An arginine on a helix stands out at this binding site, a long, positively charged side chain among mostly hydrophobic and small polar neighbours. It belongs to an HTH marR-type domain-containing protein from Schmittlotzvirus, and the binder is an antibody Fv.

Target sequence: MTVKLTHAQVKCLRAIANTTWGIRLISLNASGFSVTTVMRLSMLGYVNVENALVTLTDKGKEFIRFSVN

Starting design: VH: EVQLVESGGGLVQPGGSLRLSCAASGYTSRYTAMNWVRQAPGKGLEWMGWILTLVGYTIYADSVKGRFTFSLDTSKSTAYLQMNSLRAEDTAVYYCARFDFPTENMYWGQGTLVTVSS VL: DIQMTQSPSSLSASVGDRVTITCKASQNIYEYLAWYQQKPGKAPKALIYSASTLESGVPYRFSGSGSGTDFTLTISSLQPEDFATYYCQQRDPDLWTFGQGTKVEIK

Backbone model:
């Protein structure tokens, strides 16, 4: 299984990674990231969405650590 | 199997309010959006917005911002559309439609008619 | 907002004809486009998602193609039950806009 994230998805993951405690959906949306992008990342297992708070999963953290973008 | 049943439509006077319900049953993933779509008589489909069932986050089309509100009662598996300050141009069949992000399937209810008239 | 323009607004065709309906987006929506069929008095029925992927249970005579801004729904051999209005819908970004519809009438 090969998953290639879009540029928008990678930028969104990086924005979430710059937070210690996660970031709320409304704050991501206000920063220019679509809620659809966040939900697709959640479906792919890169983020969790709990009580409108978005956090990286272990998969998301691993992607960021080994990504050059 | 996903089933959606709308209710609450009817005749209402201009300036009035009405709440529509959309009761969902069957398989439902955590990653869904409940859409509201309306269709005025003889016209096309108009997307009104959606509410994420996981967290209650809403997006509204500009045409309905400020007058219409989406909400959820997760204990009843029901979405609501609250319509305020109704106008004659809000006369339409109102559909709820459940979008499932994993499958990209869209499941529609049968629609409920709202008539705004004196 | 992304505007979706369908062509033609209506058409008449005979049973067995190949029917083509087009949909243009005002900006790049990649492949995030769905097609719907709606018969009089009924709720819309989803036919295609992701521009070309057929929904379960939809007859194979329906197909979709395109990406970016230009999309096509094709009915390879029109049947009497295909009399309906067809809509495209874009799903990128968060404002999910419908086209104005194309009415298909059977001669």
């Amino acid at each position: 299984m090969t998953v290639k994230l879009t540029h928008a998805q990678v930028k969104c993951l990086r924005a979430i990674a710059n937070t210690t405690w996660g970031i709320r959906l409304i704050s991501l949306n206000a920063s220019g990231f679509s809620v659809t992008t966040v939900m697709r990342l959640s479906m792919l297992g890169y983020v969790n969405v709990e009580n409108a708070l978005v956090t990286l999963t272990d998969k998301g953290k691993e992607f960021i650590r080994f990504s050059v973008n | 199997e996903v089933q959606l049943v709308e209710s609450g439509g009817g005749l209402v006077q201009p300036g009035g309010s009405l709440r529509l319900s959309c009761a969902a049953s069957g398989y439902t993933s955590r990653y869904t959006a409940m859409n509201w779509v309306r269709q005025a008589p003889g016209k096309g489909l108009e997307w009104m917005g959606w509410i994420l069932t996981l967290v209650g986050y809403t997006i509204y089309a500009d045409s309905v911002k400020g007058r219409f509100t989406f909400s959820l009662d997760t204990s009843k598996s029901t979405a609501y559309l609250q319509m305020n300050s109704l106008r004659a141009e809000d006369t339409a069949v109102y559909y709820c439609a459940r979008f499932d992000f994993p499958t990209e399937n869209m499941y529609w209810g049968q629609g409920t008619l709202v008539t705004v008239s004196s | 907002d992304i505007q979706m323009t369908q062509s033609p607004s209506s058409l008449s065709a005979s049973v067995g004809d190949r029917v083509t309906i087009t949909c243009k987006a005002s900006q790049n929506i990649y492949e995030y486009l769905a097609w719907y069929q709606q018969k009089p008095g009924k709720a819309p029925k989803a036919l295609i998602y992701s521009a070309s992927t057929l929904e379960s249970g939809v007859p194979y005579r329906f197909s979709g193609s395109g990406s970016g801004t230009d999309f096509t729904l094709t009915i390879s051999s029109l049947q009497p039950e295909d009399f309906a209005t067809y809509y495209c819908q874009q799903r990128d970004p968060d404002l999910w806009t419908f086209g104005q519809g194309t009415k298909v009438e059977i001669k």

Numbering runs sequentially along each chain. Binder residues are marked VH or VL, and all others are the target's. Every structure and outcome here is a model's prediction, unverified by measurement.

## Trial 1: VL 91

Q: Would you expect VL R91→T to destabilise the complex?

A: No, the complex is likely much more stable. The arginine only grazes target R40, whereas threonine hydrogen-bonds to it, including through the backbone. VH E104 gains a salt bridge to R40, and VH F101 and VL P93 reach T36. Removing a like charge beside R40 probably helps. This becomes the running best.

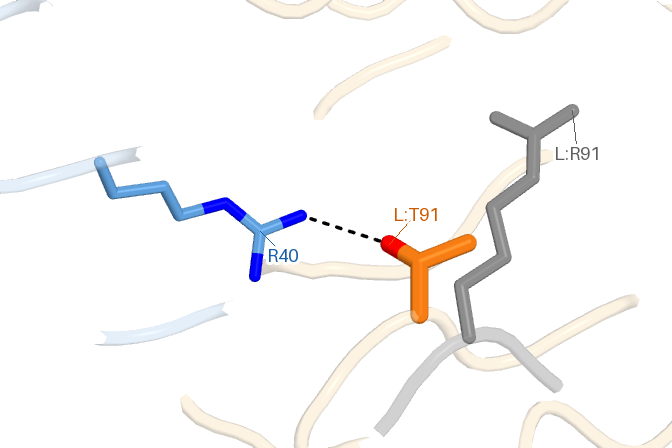
VL R91→T beside R40, with the old side chain gray, the new one orange and the target blue. Each close-up shows one of several predicted models, with close polar atoms joined by dashes; the text goes by what most predictions agree on, which may be fewer bonds.

## Trial 2: VH 55

Q: Does VH V55→T leave binding intact?

A: Yes, predicted binding is essentially untouched. The similarly shaped threonine rests against target A52 just as valine does. The running best keeps valine.

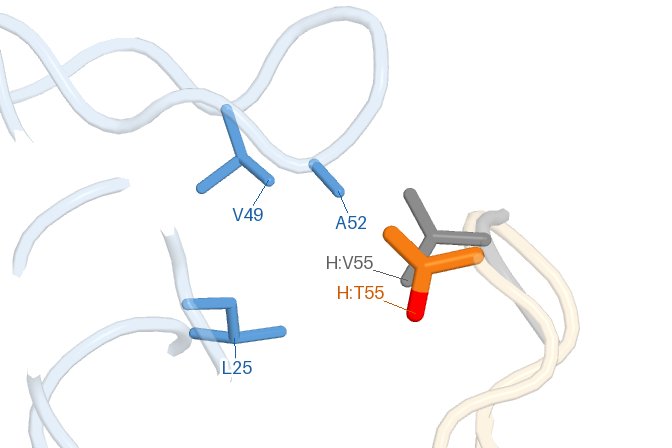
VH V55→T with target L25, V49 and A52.

## Trial 3: VH 57 and 104

Q: True or false: VH Y57→T with VH E104→R would outperform the running best.

A: False, it is predicted to underperform badly, and the model cannot place it reliably. The tyrosine covers target L25, I26, N29 and V35, while the glutamate pairs with R40. Lost packing, charge repulsion or both could be responsible.

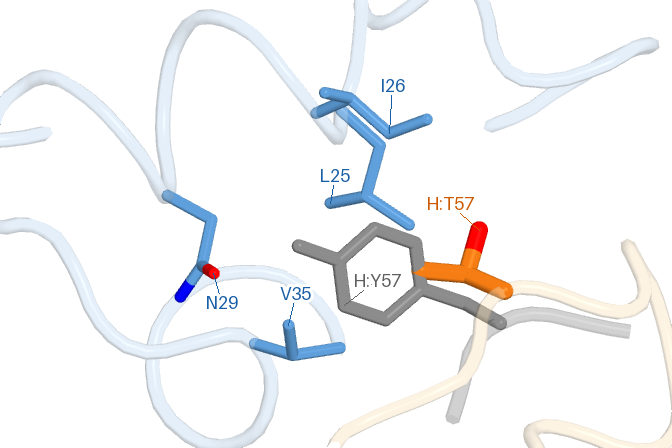
VH Y57→T with target L25, I26, N29 and V35.

## Trial 4: VH 31 and VL 91

Q: In your opinion, does VH Y31→E with VL T91→D push affinity up or down?

A: Sharply down, the model predicts, with no dependable binding pose. Glutamate seems a poor substitute for a ring lying on target M39 and M43, and aspartate may disturb the threonine's bonds to R40. Their effects cannot be separated.

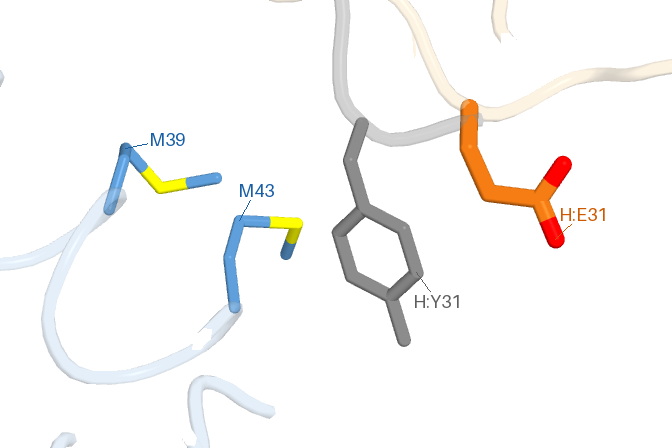
VH Y31→E, overlaid on the earlier pose, with target M39 and M43.

## Trial 5: VL 32

Q: Could you tell me whether VL Y32→D is likely to hurt the interaction?

A: Yes, it likely hurts a great deal. Tyrosine packs against target R40, but aspartate holds no lasting contact, and interactions with M43, T6 and R40 vanish elsewhere. An opposite charge apparently cannot replace a broad ring here.

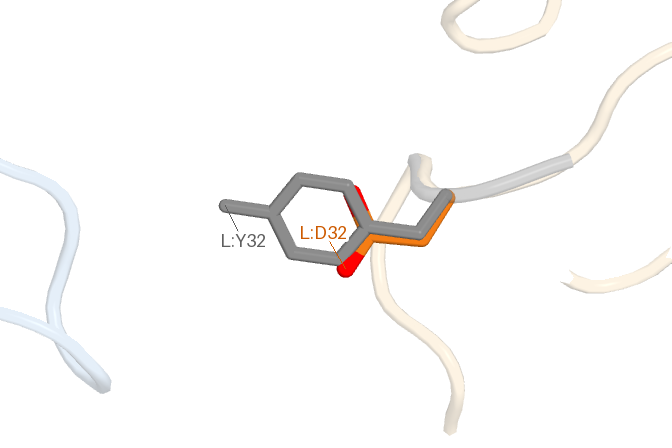
VL Y32→D, with the old binder overlaid on the new pose and no target residue near enough to draw.

## Trial 6: VL 94

Q: Would you expect VL D94→Y to destabilise the complex?

A: Yes, likely severely, and no convincing pose emerges. The aspartate hydrogen-bonds to target N29, T36 and the backbone of V35 and T36. A small carboxylate suits these clustered donors, and a bulky ring probably cannot take its place.

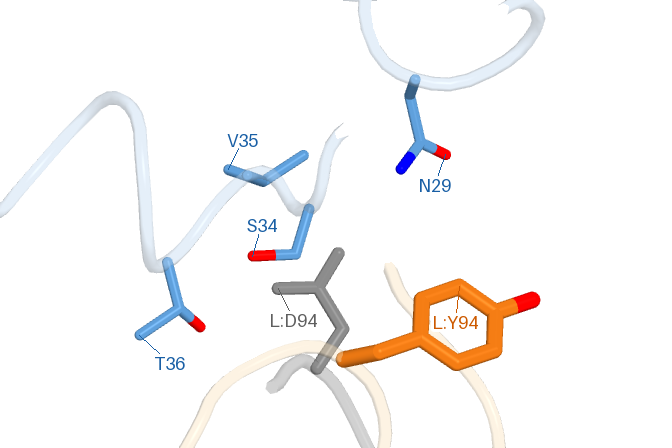
VL D94→Y, overlaid on the earlier pose, with target N29, S34, V35 and T36.

## Trial 7: VH 52

Q: Does VH L52→F leave binding intact?

A: No, it is predicted to impair binding. Phenylalanine keeps leucine's contacts with target V35 and M39 and adds L25. However, VH Y31 trades M43 for a bond to the V49 backbone, VH L54 leaves V49, and VH Y57 leaves I26. The larger ring seems to displace its neighbours.

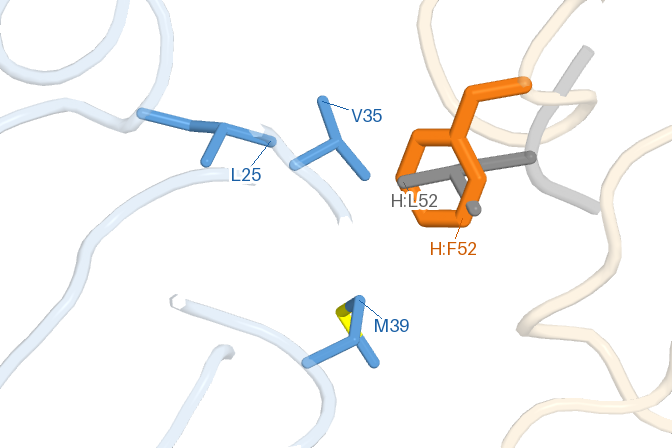
VH L52→F with target L25, V35 and M39.

## Trial 8: VH 50

Q: True or false: VH W50→Q would outperform the running best.

A: False, it is expected to fall far behind, with its placement uncertain. Tryptophan packs against target V35, a hydrophobic surface that the smaller, polar glutamine presumably covers poorly.

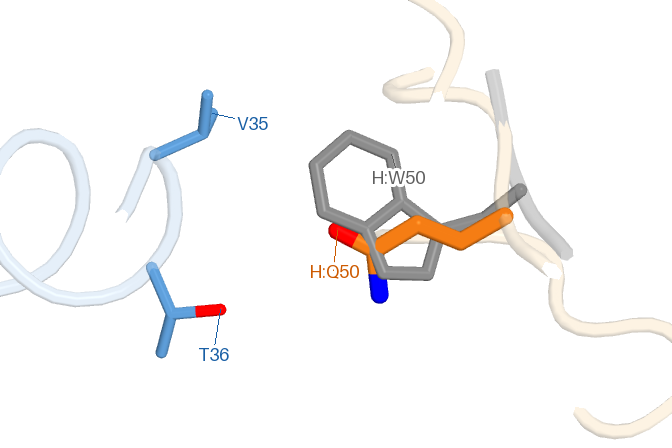
VH W50→Q with target V35 and T36.

## Trial 9: VH 57 and VL 93

Q: Which way do you think VH Y57→Q with VL P93→Y pushes affinity?

A: Down, in the prediction. Glutamine retains only target L25 from the tyrosine's broad patch. The new VL tyrosine merely brushes S34 and T36, without proline's backbone bond to T36, and VL D92 loses its salt bridge to R40. Either mutation could be costly.

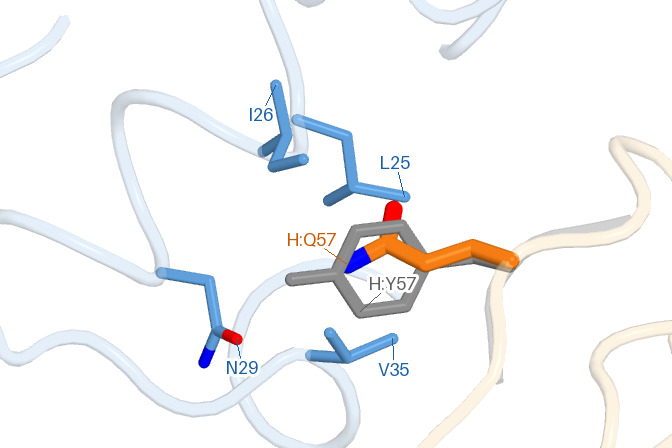
VH Y57→Q with target L25, I26, N29 and V35.

## Trial 10: VH 57 and VL 30

Q: Is VH Y57→F with VL Y30→D likely to hurt the interaction?

A: No, it should actually help. Phenylalanine preserves the ring's packing but drops the hydrogen bond to target N29. Aspartate touches T6 as tyrosine did, and VH L52 loses V35. These contacts do not explain the gain. Both mutations enter the running best.

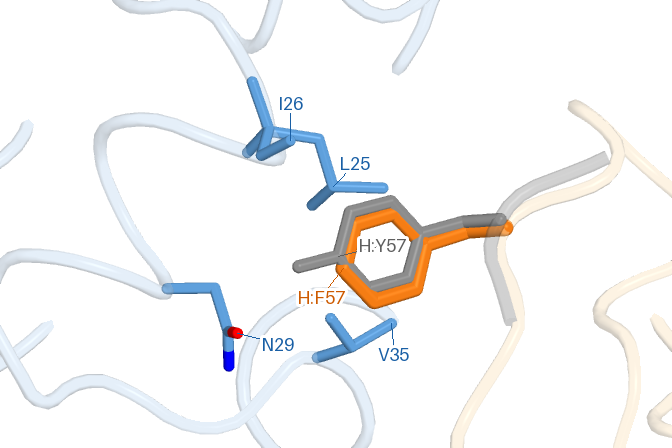
VH Y57→F with target L25, I26, N29 and V35.

## Trial 11: VH 31

Q: Would you expect VH Y31→P to destabilise the complex?

A: Yes, it is likely greatly destabilised, and the model settles on no clear arrangement. Proline removes the aromatic ring lying against target M43 and may also distort CDR-H1.

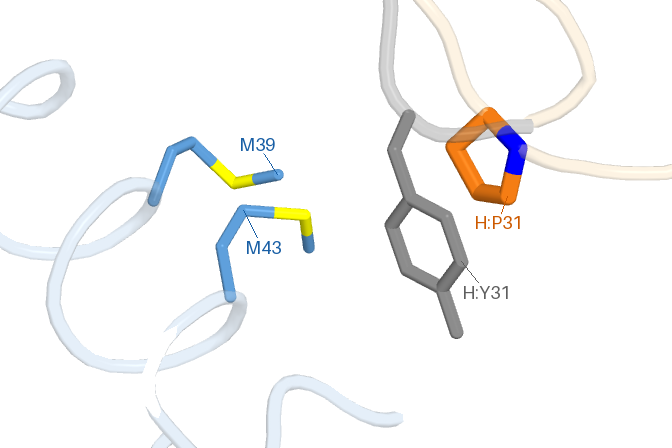
VH Y31→P, overlaid on the earlier pose, with target M39 and M43.

## Trial 12: VH 57 and VL 32

Q: Does VH F57→W with VL Y32→F leave binding intact?

A: No, modelled binding weakens. Tryptophan covers the same patch as before. The VL phenylalanine stays on target R40 and touches T6, but lacks tyrosine's hydrogen bond to Q9. VH F101 shifts from M43 to R40, and VL D94 loses its bond to N29. Keeping both positions aromatic appears insufficient.

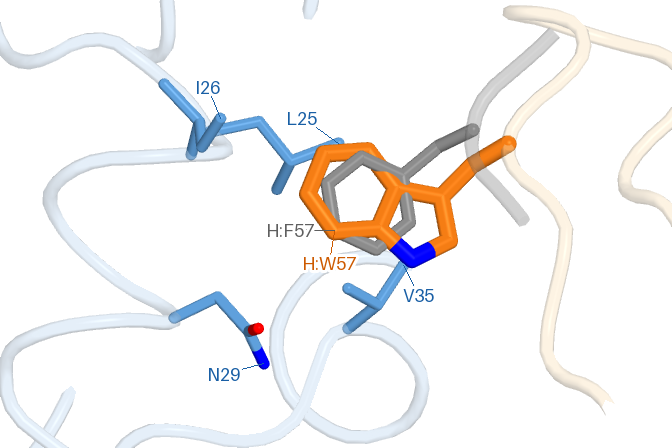
VH F57→W with target L25, I26, N29 and V35.

## Trial 13: VH 57 and VL 91

Q: True or false: VH F57→Q with VL T91→S would outperform the running best.

A: False, it is predicted to underperform. Serine preserves the bonds to target R40, and VL W96 gains T36. Glutamine hydrogen-bonds to N29 but packs only against I26, giving up L25 and V35. That lost coverage is the likelier cause, though the pairing leaves it unproven.

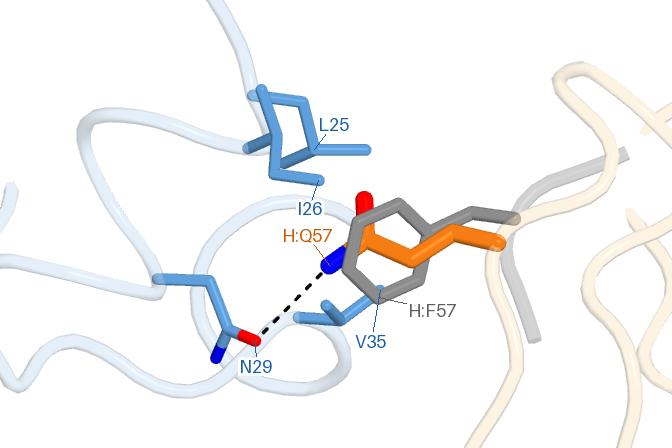
VH F57→Q with target L25, I26, N29 and V35.

## Trial 14: VH 31 and 101

Q: Would you say VH Y31→R with VH F101→V moves affinity up or down?

A: Far down, by prediction, and no trustworthy pose remains. Both original rings touch target M43, and the phenylalanine also covers T36 and M39. A charged side chain and a short one probably leave the methionines poorly covered.

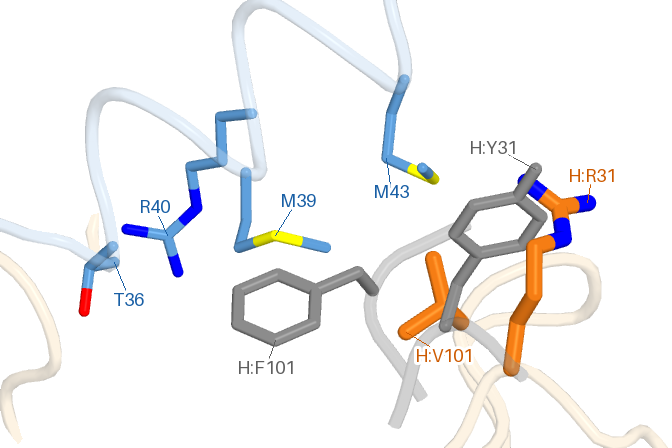
VH F101→V and VH Y31→R, overlaid on the earlier pose, with target T36, M39, R40 and M43.

## Trial 15: VL 32 and 91

Q: Could you say whether VL Y32→E with VL T91→W is likely to hurt the interaction?

A: Yes, it likely hurts badly. Glutamate forms a salt bridge with target R40, but the ring's packing and its Q9 bond disappear. Tryptophan makes no stable contact where threonine bonded to R40, and other residues slip off V49, N29 and T6. The salt bridge apparently cannot compensate.

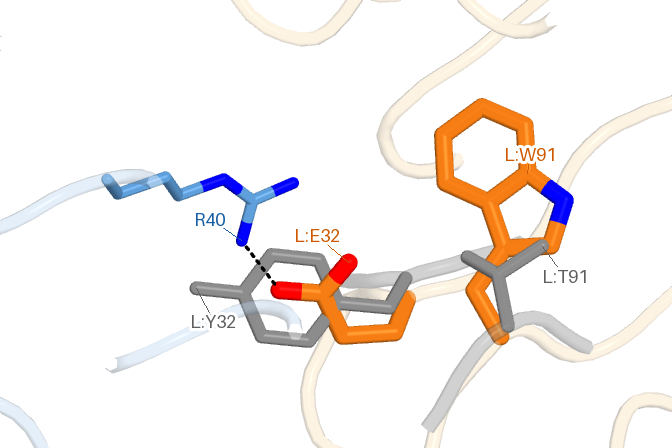
VL Y32→E and VL T91→W near target R40, with the old binder overlaid on the new pose.

## Trial 16: VH 99 and VL 32

Q: Would you expect VH F99→L with VL Y32→F to destabilise the complex?

A: Yes, likely by a lot, leaving the binding geometry unresolved. VH F99 only skims target R40, and the VL mutation removes the hydroxyl available to Q9. These modest contacts hardly explain such a drop, though VH F99 may support the surrounding loops.

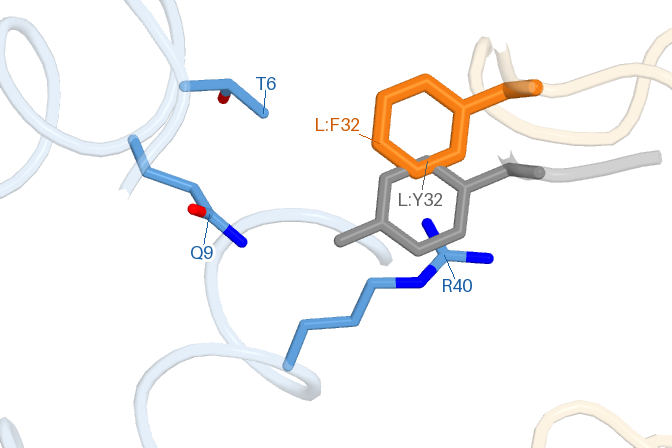
VL Y32→F with target T6, Q9 and R40.

## Trial 17: VL 32 and 52

Q: Does VL Y32→W with VL S52→T leave binding intact?

A: Yes, and it is predicted to improve it. Tryptophan packs against target R40 without the Q9 bond, while VL 52 has no regular target contact before or after. VL D92 gains S34, T36 and T37, as VH F101 and VL P93 release T36. The larger ring may reseat the interface, but it is not tested alone. Both mutations join the running best.

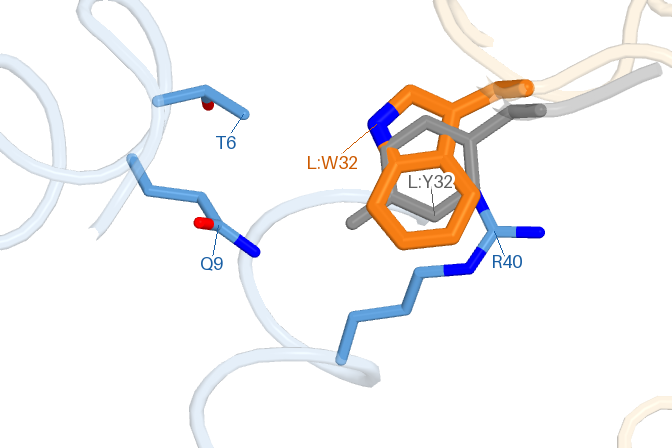
VL Y32→W with target T6, Q9 and R40.

## Trial 18: VH 57 and VL 32

Q: True or false: VH F57→Y with VL W32→Y would outperform the running best.

A: False, it is expected to underperform. The tyrosines restore hydrogen bonds to target N29 and Q9, and VL P93 regains T36, but VL D92 loses S34, T36 and T37. That network may be worth more than the restored bonds.

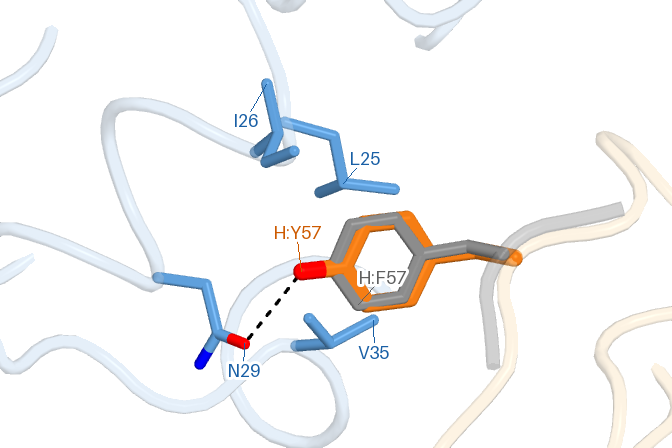
VH F57→Y with target L25, I26, N29 and V35.

## The resulting design

The overall best comes from trial 17 and carries VH Y57→F with VL Y30→D, Y32→W, S52→T and R91→T. It is predicted to bind far better than the start, with moderate confidence in the modelled interface.

Final design: VH: EVQLVESGGGLVQPGGSLRLSCAASGYTSRYTAMNWVRQAPGKGLEWMGWILTLVGFTIYADSVKGRFTFSLDTSKSTAYLQMNSLRAEDTAVYYCARFDFPTENMYWGQGTLVTVSS VL: DIQMTQSPSSLSASVGDRVTITCKASQNIDEWLAWYQQKPGKAPKALIYSATTLESGVPYRFSGSGSGTDFTLTISSLQPEDFATYYCQQTDPDLWTFGQGTKVEIK

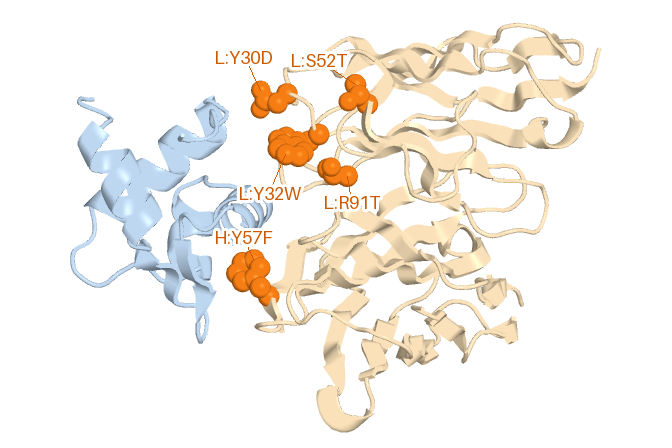
The final complex, with the target pale blue, the binder pale orange and side chains that differ from the start as orange spheres.

## What the target wants

Around target R40, the predictions favor a large ring at VL 32, a small hydroxyl-bearing residue at VL 91, and salt bridges from VH E104 and VL D92. Near S34 to T37, they favor aspartates at VL 92 and 94 as hydrogen-bond acceptors.

The hydrophobic face is best served in the models by VH F57 over L25, I26 and V35, VH W50 on V35, and VH Y31, L52 and F101 over M39 and M43. VH 55 tolerates valine or threonine.

The predictions argue against arginine at VL 91, an acid at VL 32, extra bulk at VH 52 or VL 94, and trading the interface's central rings for small or polar side chains.